The surface of arsenate reductase that this minibinder covers is built largely from loops, with a few helical residues alongside. It is mostly polar, offering hydroxyl and amide groups, exposed backbone, and positively charged lysines and arginines.

Target sequence: MLKVYAYQGCSTCKNALKWLKAQGIAHQEIAIRETPPTVPELRSMLAAKGDDLRPLFNTSGQDYRALGMKDKLPAMSTDEALAMLAENGNLVKRPFALDETAGVHLVGFKEKEWAAALKR

Starting sequence of the 83-residue, two-helix binder: SLLEALLAYIEEREDRASDRRDNAEEDYLWYMKRYFKERRKGSKEAEEYFAKAQKQRRKAIRLARLVRRYQRLERRVERLLAQ

Folding the sequences together gives this model.
């Protein structure tokens, strides 16, 4: 079953969840600010994104800017970066969606990408 | 083709604008929550939180308009590619 870490105060997350419902795609919605993705889930997403950490981060977010992450991230270890994401869901790019059994790994909502991954 | 490159560029710009809009919406809600909390206390910080909230609301509206403009451009380019 698809897990979707999302925040309902976000238009992109609202659009993704509405699209999933309209397509009849079963999913579990998780409040990303209360329950961030786990380190294993983040590591799985990182691998799916070619070991590039930046796509996993909400780089336009206030927390990302306040922590100076643009300058820090290039020198940060993978383990340190994933720990930060798991401790602060506001740093995580959303929606953050995965289904390990089906091999689905999605960050941010792009309808064509989600359709390709989720519709047969 | 030049049209395919243009479409990819517009899509990237729309994605960035959408992220910025979403974060401004979240910041607006966060500042409004703080505003109401401080107002109940009679705290003078309430006024500052309200000003910050309104700034984020205006930013979110501006960015939403920009996202819609990019979406219209995407549809135009897609129609040209379909010819």
């Amino acid at each position: 079953m698809l897990k979707v870490y999302a925040y309902q105060g976000c238009s992109t997350c609202k659009n993704a969840l509405k699209w999933l419902k309209a397509q009849g795609i079963a999913h579990q919605e998780i409040a990303i600010r209360e329950t961030p993705p786990t380190v294993p889930e983040l590591r799985s997403m990182l691998a799916a994104k070619g070991d590039d950490l930046r796509p996993l981060f909400n780089t336009s977010g206030q927390d990302y800017r306040a922590l100076g992450m643009k300058d820090k991230l290039p020198a940060m270890s993978t383990d340190e970066a994933l720990a930060m994401l798991a401790e602060n869901g506001n740093l995580v790019k959303r929606p953050f969606a995965l289904d390990e059994t089906a091999g689905v790994h999605l960050v941010g909502f792009k309808e064509k990408e989600w359709a390709a991954a989720l519709k047969r | 083709s030049l049209l395919e490159a243009l479409l990819a560029y517009i899509e990237e710009r729309e994605d960035r604008a959408s992220d910025r809009r979403d974060n401004a919406e979240e910041d607006y809600l966060w500042y409004m929550k703080r505003y109401f909390k401080e107002r109940r206390k009679g705290s003078k910080e309430a006024e500052e939180y309200f000003a910050k909230a309104q700034k984020q609301r205006r930013k979110a509206i501006r960015l939403a308009r920009l996202v819609r403009r990019y979406q219209r451009l995407e549809r135009r380019v897609e129609r040209l590619l379909a010819q």

All structures and effects on binding described here are computed estimates, and none has been measured. Each round mutates the best design so far, called the incumbent.

## Round 1: E25R

Glu25, in the binder's first helix, hydrogen bonds to the side chain and backbone of target Ser11. E25R may render the binder far less potent at binding than the starting design. No reliable complex is predicted, plausibly because arginine cannot accept hydrogen bonds as a carboxylate does.

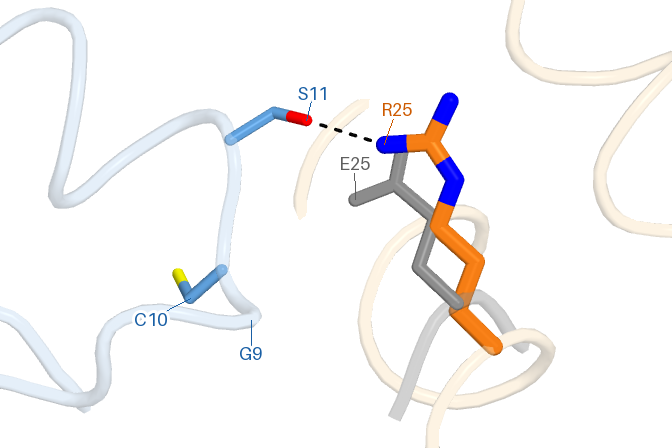
E25R beside target Gly9, Cys10 and Ser11, with the old side chain gray, the new one orange and target residues blue. In every panel, a dashed line is a polar contact in that particular model; the text follows the consensus of the predictions, so the two can differ.

## Round 2: R21N, E25N, D27S

Besides Glu25, this round changes binder Arg21, which hydrogen bonds to target Thr12, and Asp27, which rests against target Gln62. One would expect the variant to bind far more weakly than the incumbent. Its placement becomes uncertain. The shorter side chains may not reach their partners, though no single mutation can be blamed.

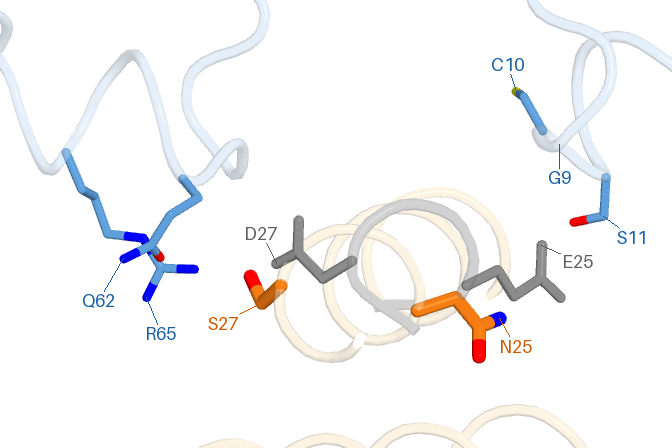
E25N and D27S with target Ser11, Gln62 and Arg65.

## Round 3: D15E, R20L, E38A

In the first helix, Asp15 grazes target Lys93 and Lys110, Arg20 grazes target Ser60, and Glu38 has no regular partner. The predicted verdict is a roughly equivalent binder, so the incumbent stays. Glu15 forms salt bridges with both lysines, Leu20 lies against Ser60, and binder Asn23 gains a hydrogen bond to the Ser60 backbone. Exposed contacts like these may barely repay the cost of displacing water.

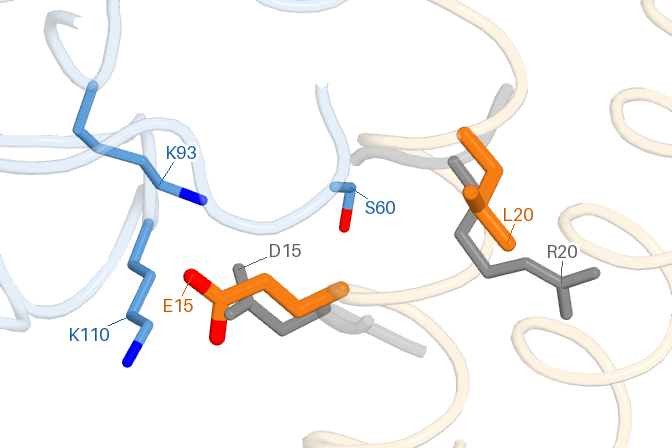
D15E and R20L with target Ser60, Lys93 and Lys110.

## Round 4: E4K, R20L, E47R

R20L recurs beside target Ser60, now with charge reversals at binder Glu4 and Glu47, one in each helix and neither in steady contact. Following these mutations, the binder is predicted to bind about as tightly as the incumbent, which is retained. Leu20 only brushes Ser60, while Asn23 again gains the backbone hydrogen bond. Position 20 apparently does not need arginine.

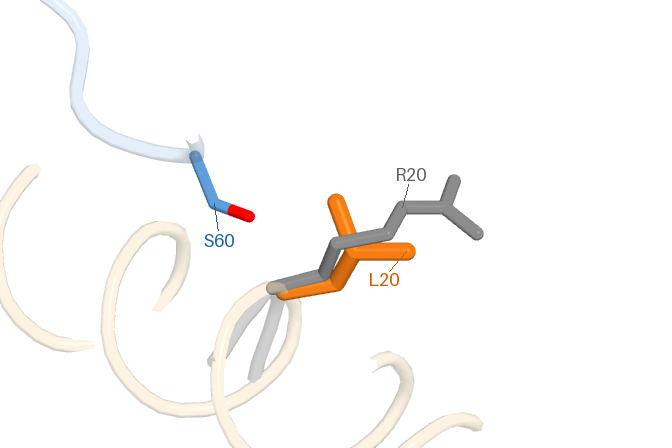
R20L beside target Ser60.

## Round 5: R21Y

Binder Arg21, which hydrogen bonds to target Thr12, now changes alone. According to the prediction, the R21Y variant binds far worse than the incumbent. No convincing binding arrangement emerges, suggesting that a rigid ring cannot stand in for arginine's flexible reach.

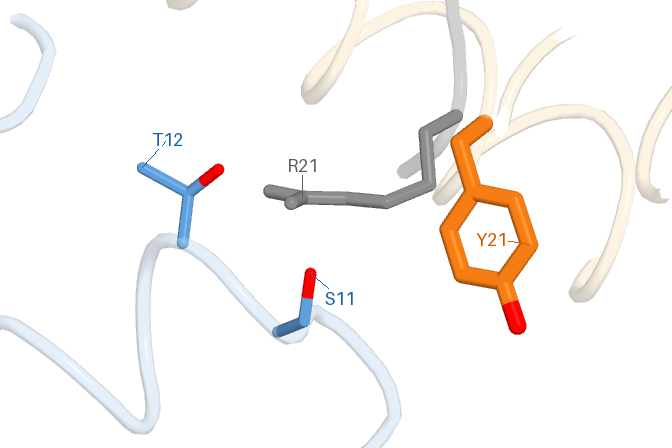
R21Y beside target Ser11 and Thr12.

## Round 6: S18R, D22Q, N23Y

Binder Ser18 skims target Thr12. Binder Asp22 sits against Cys10 and Thr12, hydrogen bonding to the Ser11 and Thr12 backbone and the Thr12 hydroxyl. Binder Asn23 hydrogen bonds to target Asn58 and lies against Ser60 and Gly61. When all three mutations are introduced, predicted binding declines sharply. The complex is poorly defined, perhaps because larger side chains crowd a closely fitted patch.

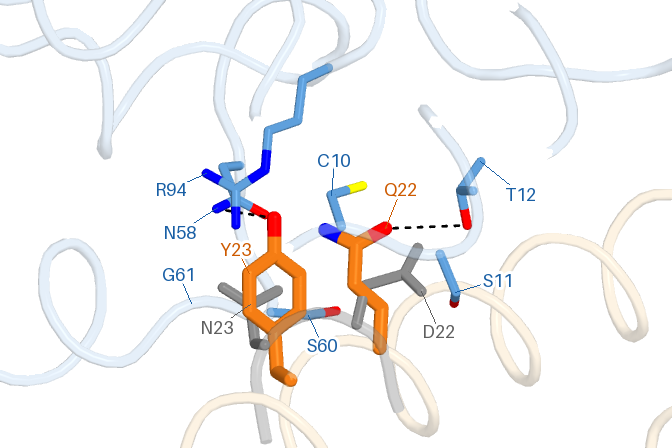
N23Y and D22Q with target Cys10, Ser11, Thr12, Asn58, Ser60 and Gly61.

## Round 7: E26Q

Glu26, in the first helix, rests on target Tyr7 and forms a salt bridge with Arg94. E26Q may render the binder far more potent at binding, and this variant becomes the incumbent. Gln26 keeps the Tyr7 contact, adds one with target Arg33, and hydrogen bonds to Asn90 and Arg94. An amide both donates and accepts hydrogen bonds, which probably suits this site better than a carboxylate despite the nearby positive charge.

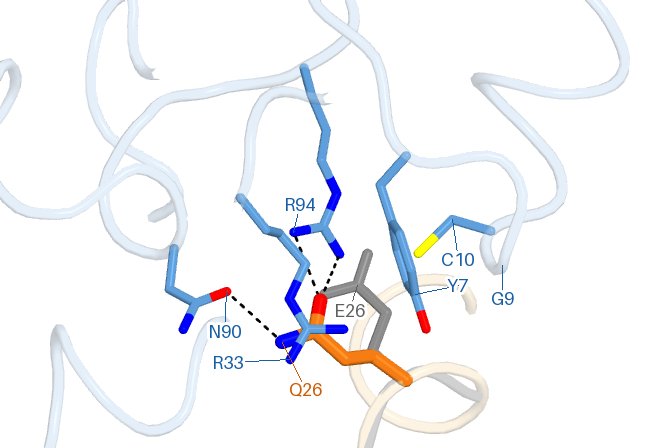
E26Q among target Tyr7, Arg33, Asn90 and Arg94.

## Round 8: D22H, E25I, L29V

Binder Asp22 and Glu25 together hold target Ser11 and Thr12, while Leu29, a helical turn beyond Glu25, touches target Gly9. One would expect the triple variant to bind much more weakly than the incumbent. It cannot be placed reliably. Loss of both carboxylates is a likely cause, although the effects are not separated.

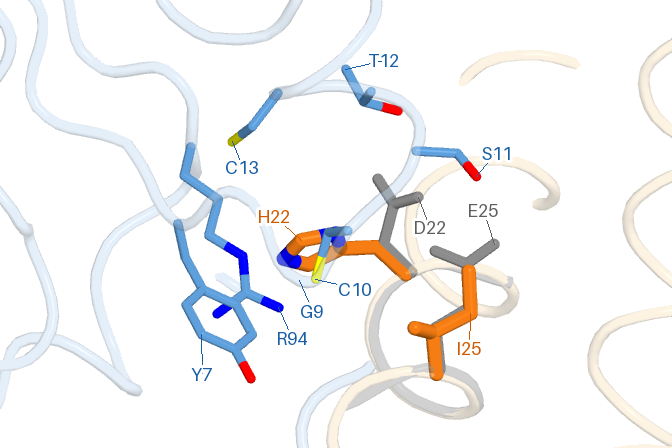
D22H and E25I, overlaid on the incumbent's pose, near target Cys10, Ser11 and Thr12.

## Round 9: Q26L

Binder Gln26 contacts target Tyr7, Arg33, Asn90 and Arg94. For Q26L, the computed verdict is a severely impaired binder. Leu26 keeps only the Tyr7 contact, suggesting that similar bulk is insufficient without the amide's hydrogen bonds.

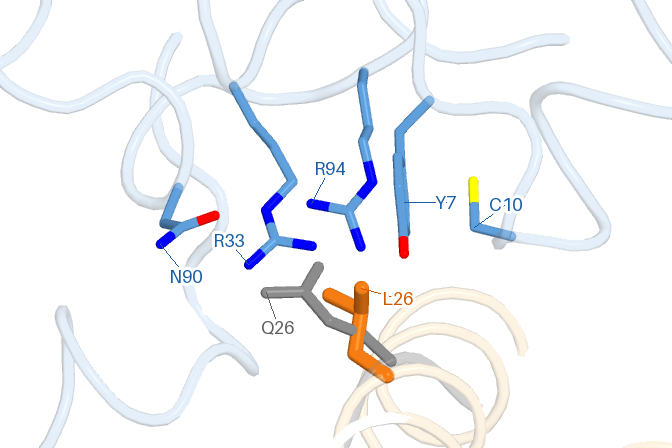
Q26L among target Tyr7, Arg33, Asn90 and Arg94.

## Round 10: R20E, Y31V, E78G

Binder Arg20 and Tyr31 lightly touch target Ser60 and Gln62, respectively, and Glu78 in the second helix forms a salt bridge with target Lys112. Following these mutations, the binder is expected to bind less tightly than the incumbent. Glu20 only grazes target Ser60 and Arg65, while Val31 and Gly78 make no lasting contact. The lost salt bridge or glycine's tendency to loosen helices could contribute, but neither is isolated.

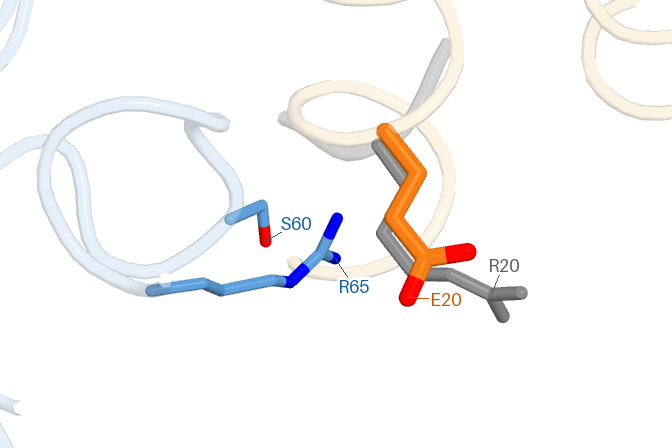
R20E beside target Ser60 and Arg65.

## Round 11: N23D

Binder Asn23 hydrogen bonds to target Asn58 and lies along Ser60 and Gly61. According to the prediction, the N23D variant binds far worse than the incumbent. Shape scarcely changes, so the added charge or lost hydrogen bond donor may matter in this background, but there is no dependable complex to explain the result.

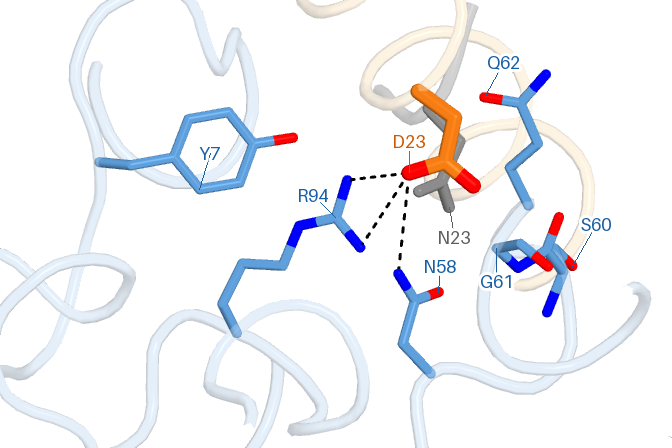
N23D near target Asn58, Ser60, Gly61 and Gln62.

## Round 12: Q26Y

Tyrosine replaces binder Gln26, the hydrogen bonding partner of target Asn90 and Arg94. When Q26Y is introduced into the incumbent, modelled binding declines steeply. The binder finds no clear position, possibly because the ring is too large for the site.

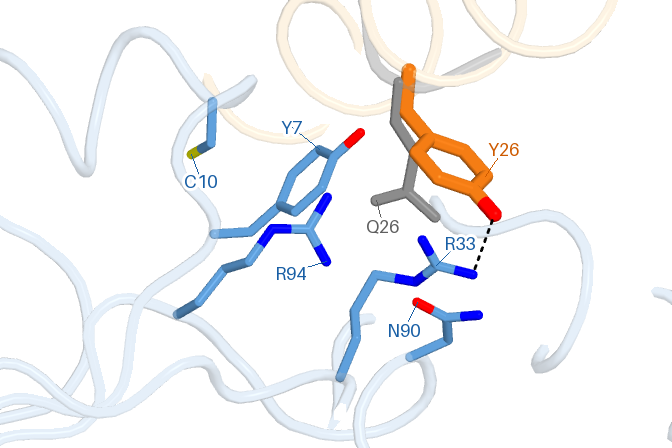
Q26Y among target Tyr7, Arg33, Asn90 and Arg94.

## Round 13: D15E, Q26E, L29H

In the incumbent, Asp15 forms a salt bridge with target Lys93, Gln26 bonds to target Asn90 and Arg94, and Leu29 covers target Gly9. These mutations may render the binder far less potent at binding. Glu15 pairs with target Lys110 instead, His29 loses Gly9, and binder Arg21 loses a contact with target Ser11. Glu26 returns to its original Tyr7 and Arg94 contacts, and round 7 suggests that this reversal explains much of the decline.

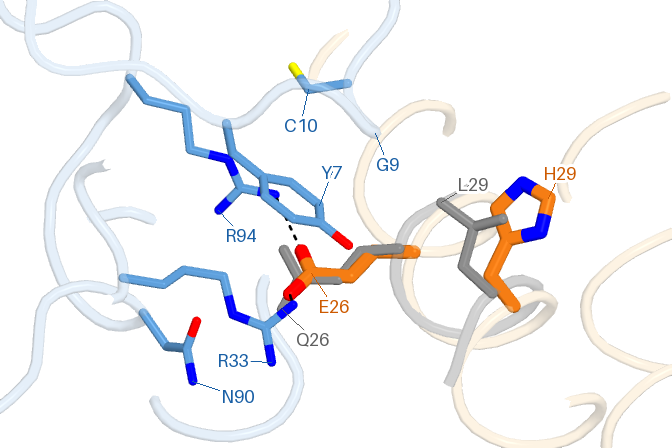
Q26E and L29H with target Tyr7, Gly9, Arg33, Asn90 and Arg94.

## Round 14: R21K, D22R, D27E

Binder Arg21 and Asp22 both engage target Ser11 and Thr12, while Asp27 now only skims target Gln62. One would expect this variant to bind far more weakly than the incumbent. No trustworthy pose results. D22R is the natural suspect, since it offers a bulky cation to backbone that held a carboxylate, but the other mutations may contribute.

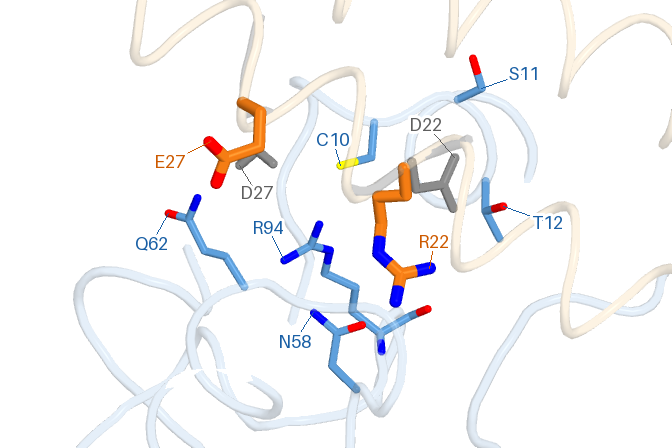
D22R and D27E, overlaid on the incumbent's pose, near target Cys10, Ser11, Thr12 and Gln62.

## Round 15: L81I

Leu81, near the end of the binder's second helix, has no regular target partner. The predicted verdict on L81I is an essentially equivalent binder, and the mutation is not kept. Ile81 also stays out of the interface. Binder Gln26 loses its contact with target Arg33, hinting that this contact matters less than its hydrogen bonds.

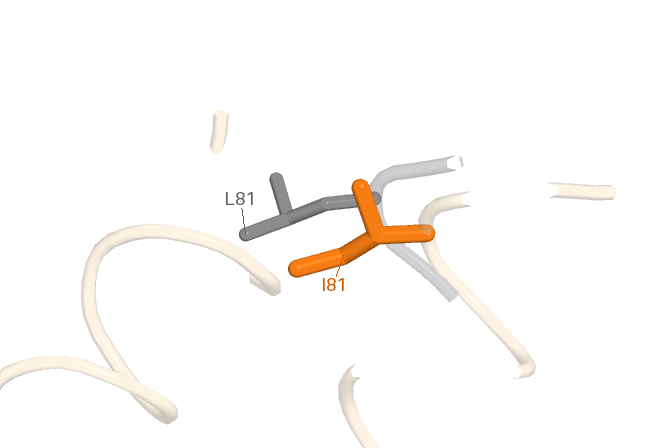
L81I, with no target residue close enough to draw.

## Round 16: N23D, W30D, R40K

N23D recurs beside target Asn58, Ser60 and Gly61, joined by mutations at Trp30 and Arg40, first-helix residues without steady target contacts. Following these mutations, the binder is predicted to bind more tightly, and it becomes the incumbent. Asp23 hydrogen bonds to Asn58, Ser60 and the Gly61 backbone, and Asp30 forms a salt bridge with target Arg33. Lys40 makes no steady contact, and binder Asp15 loses its bridge to target Lys93.

Since N23D alone fares so poorly, its effect evidently depends on its companions. Asp30 may steady a pose in which Asp23 can form its hydrogen bonds, although neither W30D nor R40K is tested alone.

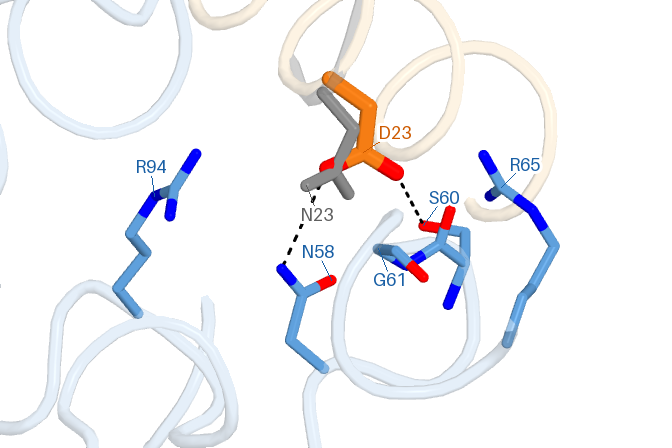
N23D near target Asn58, Ser60, Gly61, Arg65 and Arg94.

## What the target wants

The best design overall carries N23D, E26Q, W30D and R40K. Its interface is confidently modelled, and it is predicted to bind far better than the starting design.

Final sequence: SLLEALLAYIEEREDRASDRRDDAEQDYLDYMKRYFKERKKGSKEAEEYFAKAQKQRRKAIRLARLVRRYQRLERRVERLLAQ

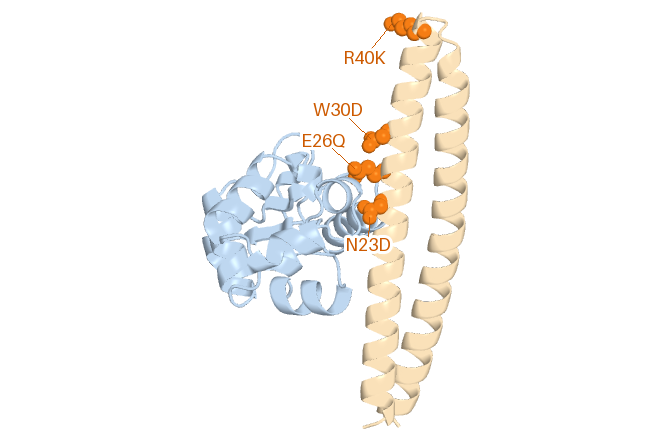
The final complex, with the target pale blue, the binder pale orange and side chains that differ from the start as orange spheres.

The predictions favor a polar face on the binder's first helix. Arg21 and the carboxylates of Asp22 and Glu25 hold the target's Ser11 and Thr12 segment. At position 26, glutamine, bonding to target Asn90 and Arg94, is strongly preferred to glutamate, leucine or tyrosine. Aspartate at position 23 is favored only alongside W30D and R40K, with Asp30 reaching target Arg33. Around this core, binder Leu29 covers target Gly9, and binder Asp15, Asp19 and Glu78 pair with target Lys110, Lys93 and Lys112, respectively, though their individual worth is untested.

The predictions disfavor tyrosine at position 21, arginine at 25, N23D alone, and every tested combination that replaces Asp22. They show little gain from extra peripheral contacts, and instead reward side chains whose size and hydrogen bonding match the centre of the site.